Student: The target is a bacterial gamma carbonic anhydrase family protein: MPSPRPGGDHPTRLTIAPDAFVAPGAVIVGEVSIGAASTVWYGSVLRGDIEPVRIGSRSNVQDLCVIHVDEGYPAVIGDRVTIGHRAVVHGAVLEDDCLIGMGAVVLSGATVRRGAVVAAGAVVREGFEVPSGTVCAGVPGRIIGEVDEATARRVAEGVERYVRYGRLYREGRLGGGPYGGA

The starting binder is: GDEELKDLLKEILIFAATVEEAKEVLEDPDNAEIRKKLESYLKKNGLSLDDFYEAFEAFIKEQ

A model of the two together, with the target as the first chain:
């Protein structure tokens, strides 16, 4: 007979694409979906316990990120989204091609529209909308300009780099193997 | 003021919240385009990379 776990049951319902990469040390709990060629890096926590966490294709959740939810506010991450190291995404919608800078915080009910950029260290307050193709920076976050073509290209190139890194790490060809080379 | 410098500062701010992070961004071979823009700006204006980092530090404090 299975024993009950401390704090009750938290059955994990994972839908992870076969070619996705999930690093050792990442913690994924609850209802979580991760699309094709997406990557989740070391020490990140994805917790879809109250609402789901959904991540599209070719998106990257870099090291030490937290993705959590609120009642009524799932975390919905689109395709080709970059979530930089140590970012927090909490019950927010991140549309395709956007970038969340390292150390940024995106709070419940916020929406980061297609191709927008949340600069490193910024805090996007609850319910705030970052319009398509704009840059949000600071604490509290405010719109400081538009994403130019060079920046959009660099974001896209970063997406492709993380897809390639995910493949190499899965194959044991970078980083000493999928679980640190043991 | 100097719109080219402001654009460079904004471009780095996307990826860096501290001077140390900015140094890492600019030293990363994957960011050569940003570095080339900055080096061109510095040369044109007779400025050093340290001058840029001082401006960047002031800029992040304003955000």
């Amino acid at each position: 007979m299975p024993s009950p776990r401390p704090g009750g049951d938290h059955p994990t319902r994972l839908t992870i694409a076969p070619d996705a990469f999930v690093a050792p040390g990442a913690v994924i709990v609850g209802e979580v979906s991760i699309g094709a060629a997406s990557t989740v890096w070391y020490g990140s926590v994805l917790r879809g316990d109250i609402e789901p966490v959904r991540i599209g294709s070719r998106s990257n959740v870099q090291d030490l990120c937290v993705i959590h939810v609120d009642e009524g506010y799932p975390a919905v991450i689109g395709d080709r989204v970059t979530i930089g190291h140590r970012a927090v995404v909490h019950g927010a919608v991140l549309e395709d091609d956007c970038l969340i800078g390292m150390g940024a915080v995106v709070l419940s009910g916020a929406t980061v529209r297609r191709g927008a950029v949340v600069a490193a260290g910024a805090v996007v307050r609850e319910g705030f909308e970052v319009p398509s193709g704009t840059v949000c920076a600071g604490v509290p976050g405010r719109i400081i300009g538009e994403v130019d073509e060079a920046t959009a290209r660099r974001v896209a190139e970063g997406v492709e780099r993380y897809v390639r890194y995910g493949r190499l790490y899965r194959e044991g060809r970078l980083g000493g193997g999928p679980y640190g080379g043991a | 003021g100097d719109e080219e410098l402001k654009d460079l500062l904004k471009e780095i701010l996307i990826f860096a919240a501290t001077v140390e992070e900015a140094k890492e961004v600019l030293e990363d071979p994957d960011n050569a385009e940003i570095r080339k823009k900055l080096e061109s700006y510095l040369k044109k204006n007779g400025l050093s990379l340290d001058d840029f980092y001082e401006a960047f530090e002031a800029f992040i404090k304003e955000q």

Tutor: All structures and binding effects here are predicted by computation, not measured in a laboratory.

Student: The binder's Ile34, in helix 3, rests against the target's Arg154. Is binding worse or better with Ile34Leu?

Tutor: Neither; it is predicted to be about unchanged. Leucine, similarly sized and greasy, makes the same contact. The starting design stays.

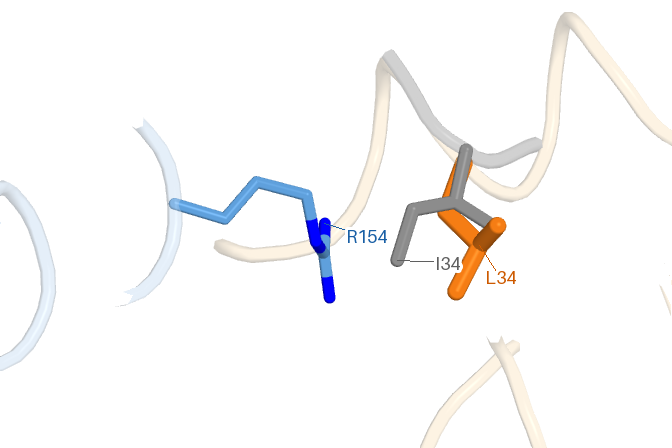
Ile34Leu beside target Arg154, with the old side chain gray, the new one orange and the target blue. Here and below, any dashes link polar atoms that lie close in one sampled model; some don't hold up in repeat predictions, and the text doesn't count them.

Student: Glu11 in helix 1 forms a salt bridge with target Arg154, Glu62 grazes target Arg142, and Gln63 has a backbone hydrogen bond to that arginine. Is Glu11Ile + Glu62Pro + Gln63Met likely to strengthen binding?

Tutor: No, it probably weakens it, so we drop it. The binder's placement becomes uncertain. Losing acids near arginines may hurt, though no single replacement can be blamed.

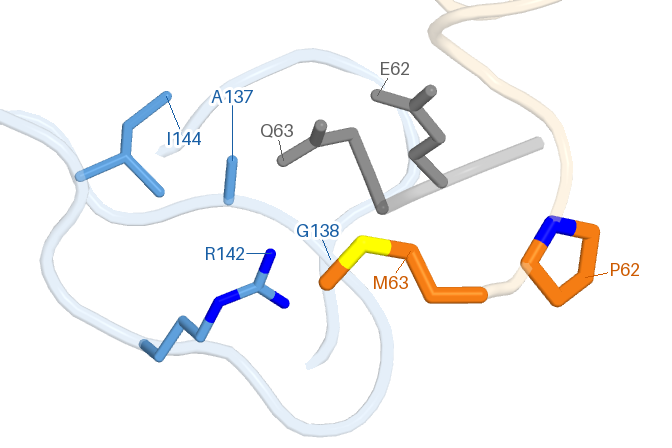
Gln63Met and Glu62Pro laid onto the earlier pose, near target Arg142 and Ile144.

Student: Asn31, in a binder loop, just brushes target Arg154. Would Asn31Tyr be a step backward?

Tutor: No, a predicted step forward, giving the best design so far. Tyrosine settles against Arg154, plausibly because its broad ring offers the arginine more surface.

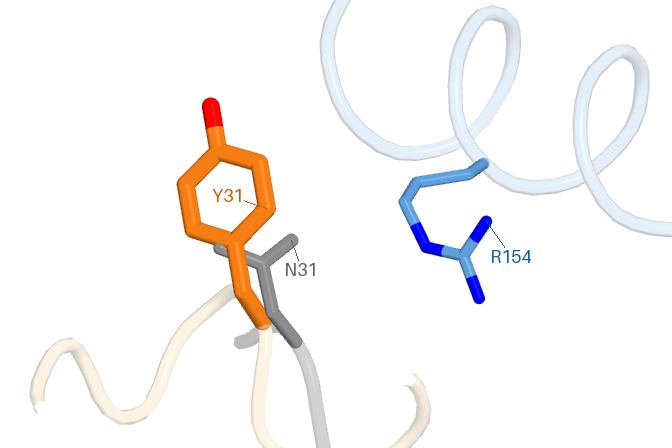
Asn31Tyr beside target Arg154.

Student: Phe15 in helix 1 and Tyr31 both lean on target Arg154, while loop residue Asp30 touches and pairs charges with target Arg161. Does Phe15Met + Asp30Phe + Tyr31Phe make it bind better?

Tutor: No, predicted binding is far worse, with no reliable docking position. A salt bridge, a ring and a hydroxyl disappear together, and any could matter. We keep none of it.

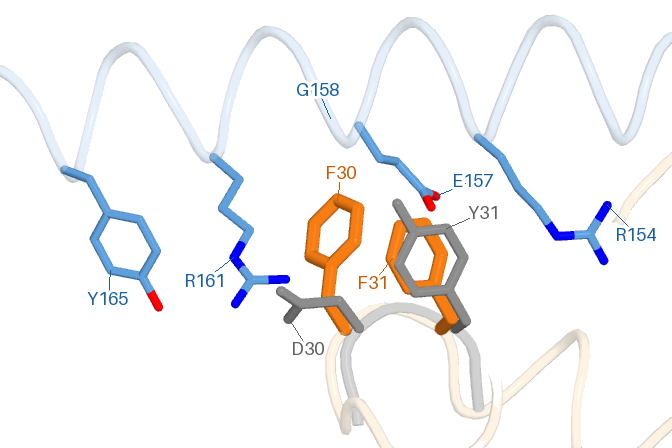
Asp30Phe and Tyr31Phe near target Arg154, Arg161 and Tyr165.

Student: Back to Glu11 and its salt bridge with target Arg154. What would you expect from Glu11Lys alone?

Tutor: Expect weaker binding, and no dependable pose. Lysine presumably turns attraction into repulsion. Both variants lacking this acid fare worse, and Glu11 stays.

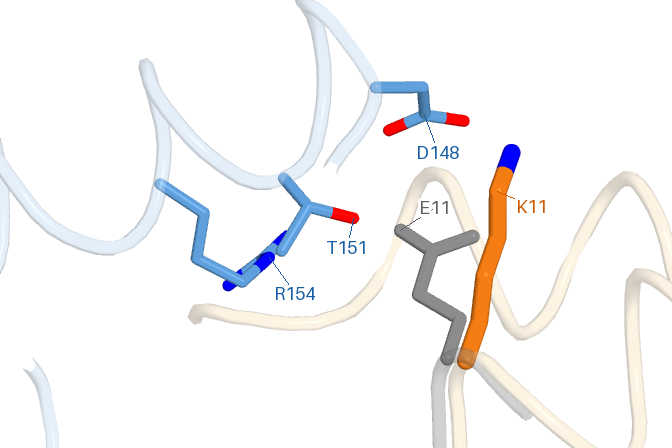
Glu11Lys near target Asp148, Thr151 and Arg154.

Student: Ile34 still lies against target Arg154. With Tyr31 present, is binding worse or better with Ile34Leu?

Tutor: Better, by prediction, so it joins the best design so far. Leu34 only skims Arg154. The binder's Lys37 is no longer near that like charge, but Glu11 approaches the target's acidic Asp148. These mixed shifts don't clearly explain the gain; a replacement's value may depend on its neighbours.

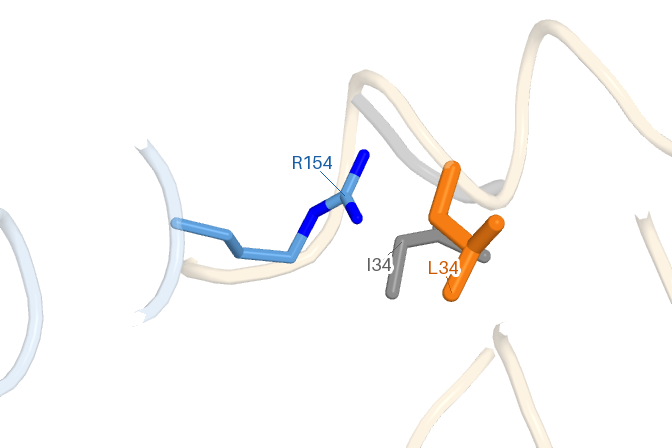
Ile34Leu beside target Arg154 in the Tyr31 design.

Student: Leu13 in helix 1 contacts target Ala119 and makes a backbone-to-backbone hydrogen bond with Ala120. Glu21 in helix 2 touches target Met102 and forms a salt bridge with Arg86. Is Leu13Val + Glu21Asp likely to strengthen binding?

Tutor: No, it probably weakens it, and we discard it. The backbone bond and Met102 contact survive, but the Ala119 contact and Arg86 bridge go. Both shorter side chains seem to lack the reach.

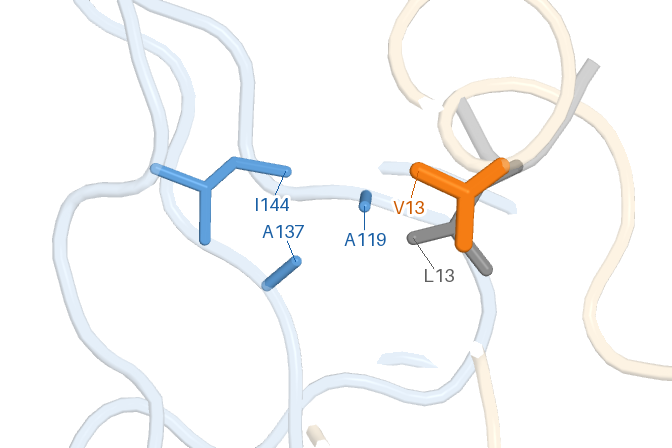
Leu13Val near target Ala119, Ala137 and Ile144.

Student: Asp2 and Leu5 have no lasting target contact. Lys10 in helix 1 lies against target Ile144 and hydrogen-bonds to its backbone. Would Asp2Ser + Leu5Phe + Lys10Met be a step backward?

Tutor: No, the prediction improves, and all three carry forward. Met10 gives up the hydrogen bond but touches both Val135 and Ile144, hydrophobic strand residues that should suit it. Ser2 and Phe5 make no stable contact, yet could contribute indirectly.

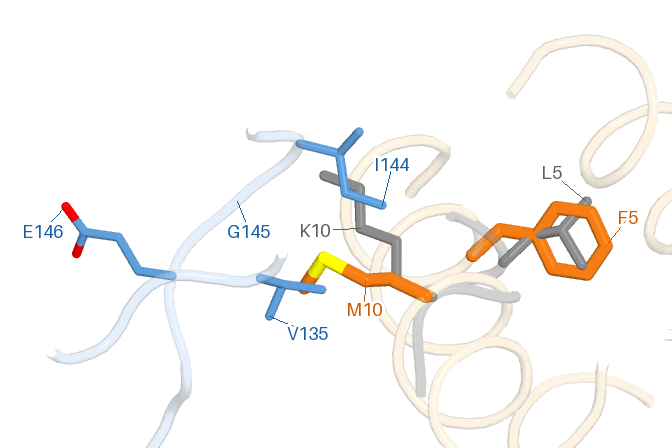
Lys10Met and Leu5Phe, with target Val135, Ile144 and Gly145.

Student: Phe15 and Leu34 sit against target Arg154, and loop residue Ala17 against target Ala120. Does Phe15Met + Ala17Arg + Leu34Val improve binding?

Tutor: No, modelled binding falls sharply and the pose becomes unreliable, so we reject it. Arginine may crowd Ala120, or the other replacements may loosen the packing around Arg154.

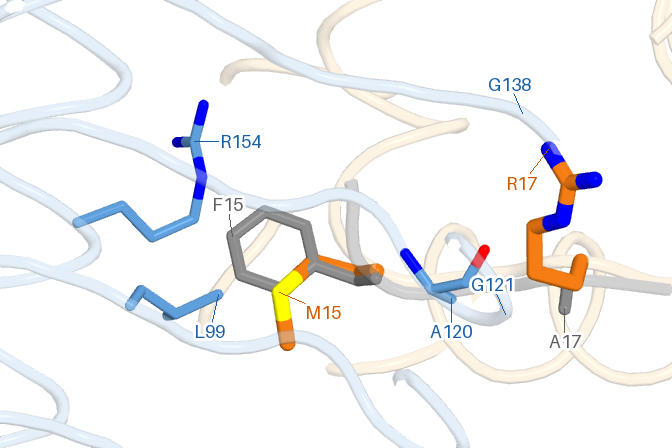
Ala17Arg and Phe15Met near target Leu99, Ala120 and Arg154.

Student: Glu3 and Lys6 in helix 1 and Leu47 in a loop have no consistent target contacts. What would you expect from Glu3Pro + Lys6Arg + Leu47Met?

Tutor: Expect stronger binding, probably; this becomes the best design so far. Arg6 hydrogen-bonds to the backbone of target Ile144, and Met10 now also meets Gly145. Pro3 and Met47 still lack such contacts. Arginine's reach may help, but its share isn't isolated.

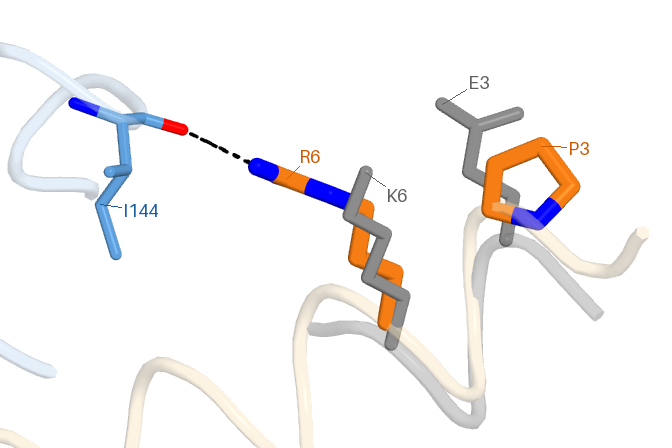
Lys6Arg and Glu3Pro, with target Ile144.

Student: Phe15 rests on target Arg154, Glu21 engages Arg86 and Met102, and Glu33 in helix 3 grazes Arg153. Is binding worse or better with Phe15Asp + Glu21Pro + Glu33Thr?

Tutor: Predicted to be much worse, with no trustworthy placement, so nothing is kept. Aspartate could pair with arginine but lacks the ring's surface, while proline removes a salt bridge and may distort helix 2.

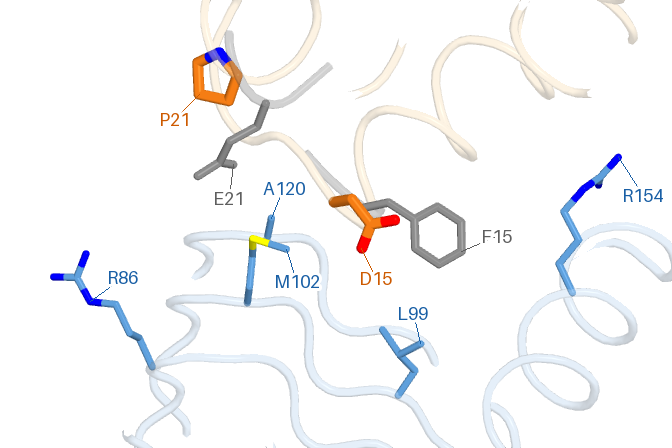
Phe15Asp and Glu21Pro near target Arg86, Met102 and Arg154.

Student: Ile14 in helix 1 nestles against target Val117 and Val135 and bonds backbone to backbone with Ala120. Phe15 contacts Arg154, and Gln63 hydrogen-bonds to Arg142. Is Ile14Tyr + Phe15Asn + Gln63Tyr likely to strengthen binding?

Tutor: No, it probably weakens it greatly, leaving the pose unresolved, and we drop it. Tyrosine may be too bulky between the valines. Every variant replacing Phe15 has fared far worse, though always with other changes aboard.

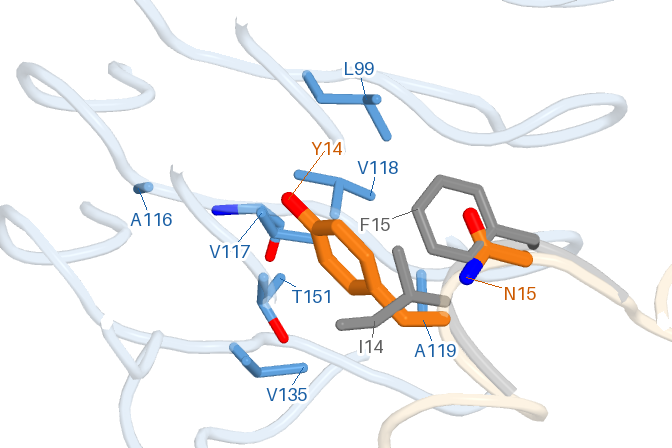
Ile14Tyr and Phe15Asn laid onto the earlier pose, near target Val117, Ala119 and Val135.

Student: Glu33 only brushes target Arg153. Would Glu33Asp be a step backward?

Tutor: No, more like standing still in the prediction, so Glu33 remains. Asp33 forms a salt bridge with Arg154, perhaps adding little because Glu11 already supplies an opposite charge.

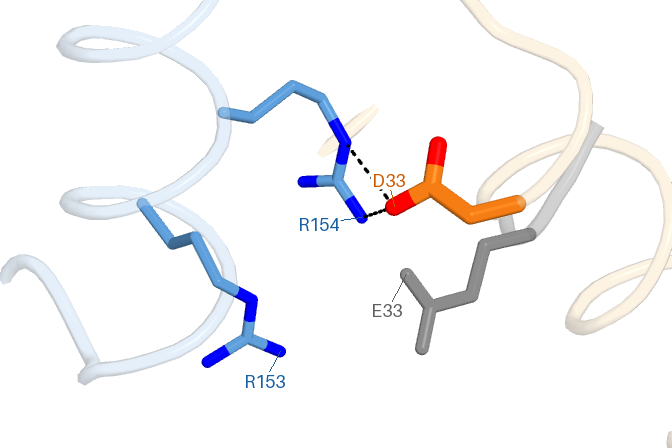
Glu33Asp near target Arg153 and Arg154.

Student: Tyr31 now makes only glancing contact with target Arg161. Does Tyr31Val make it bind better?

Tutor: No, computed binding is far worse, so tyrosine stays. Val31 holds no lasting target contact. So small a lost contact hardly explains the drop; the ring may also support the binder's loop.

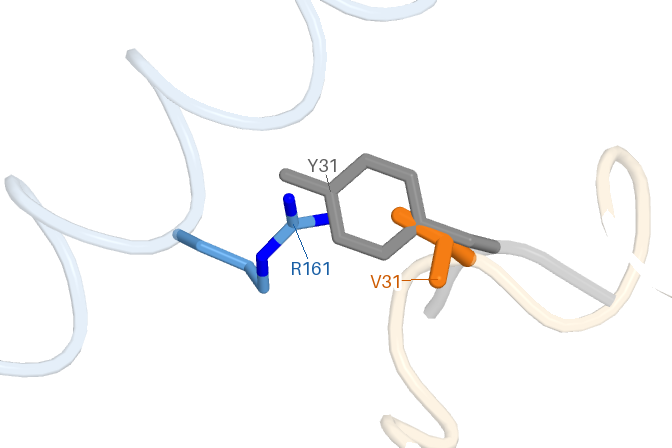
Tyr31Val near target Arg161.

Student: Gly1 has no stable target contact, and Ala17 sits against target Ala120. What would you expect from Gly1Pro + Ala17Gly?

Tutor: Expect stronger binding, probably, and both are kept. Pro1 gains no contact, and Gly17 only grazes Ala120. Glycine might let the loop settle more comfortably, but the contacts don't explain the gain.

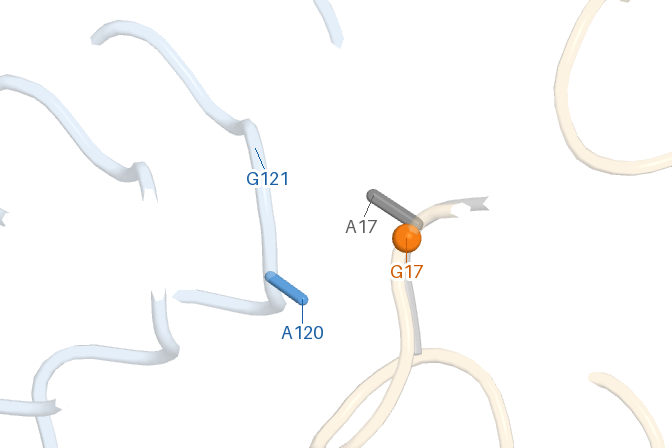
Ala17Gly beside target Ala120 and Gly121.

Student: Which design comes out best overall?

Tutor: This last one, predicted to bind far better than the start, with a confidently modelled interface: PSPEFRDLLMEILIFAGTVEEAKEVLEDPDYAELRKKLESYLKKNGMSLDDFYEAFEAFIKEQ

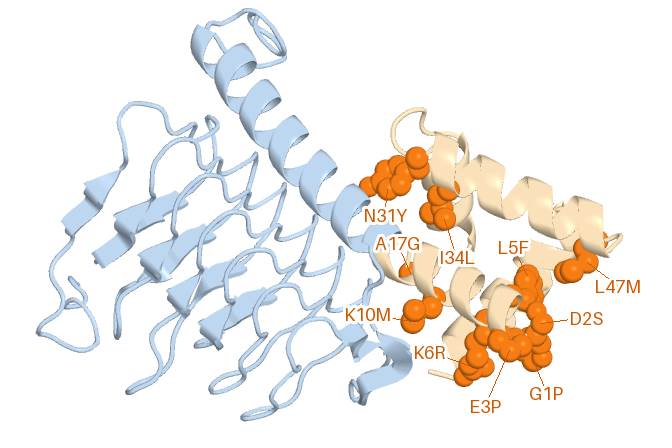
The final complex, target pale blue and binder pale orange, with side chains that differ from the start as orange spheres.

Student: What does this target want from a binder?

Tutor: The predictions favor hydrophobic side chains on helix 1: Met10 against target Val135, Ile144 and Gly145, Leu13 against Ala119, and Ile14 against Val117 and Val135. Binder positions 13 and 14 also make backbone hydrogen bonds with Ala120, and nearby position 17 seems best kept small.

They favor meeting the target's arginines with both acids and nonpolar surface. Binder Glu11 and Glu33 pair with Arg154 in the final model while Phe15 and Leu34 lie against it. Glu21 reaches Arg86, Asp30 pairs with Arg161, and Gln63 hydrogen-bonds to Arg142. Tyrosine is favored at 31 despite its modest final contact.

The clearest things to avoid are lysine at 11 and valine at 31. On evidence from combined replacements only, the predictions also discourage losing Phe15, shortening 13 and 21, or adding bulk at 14 and 17.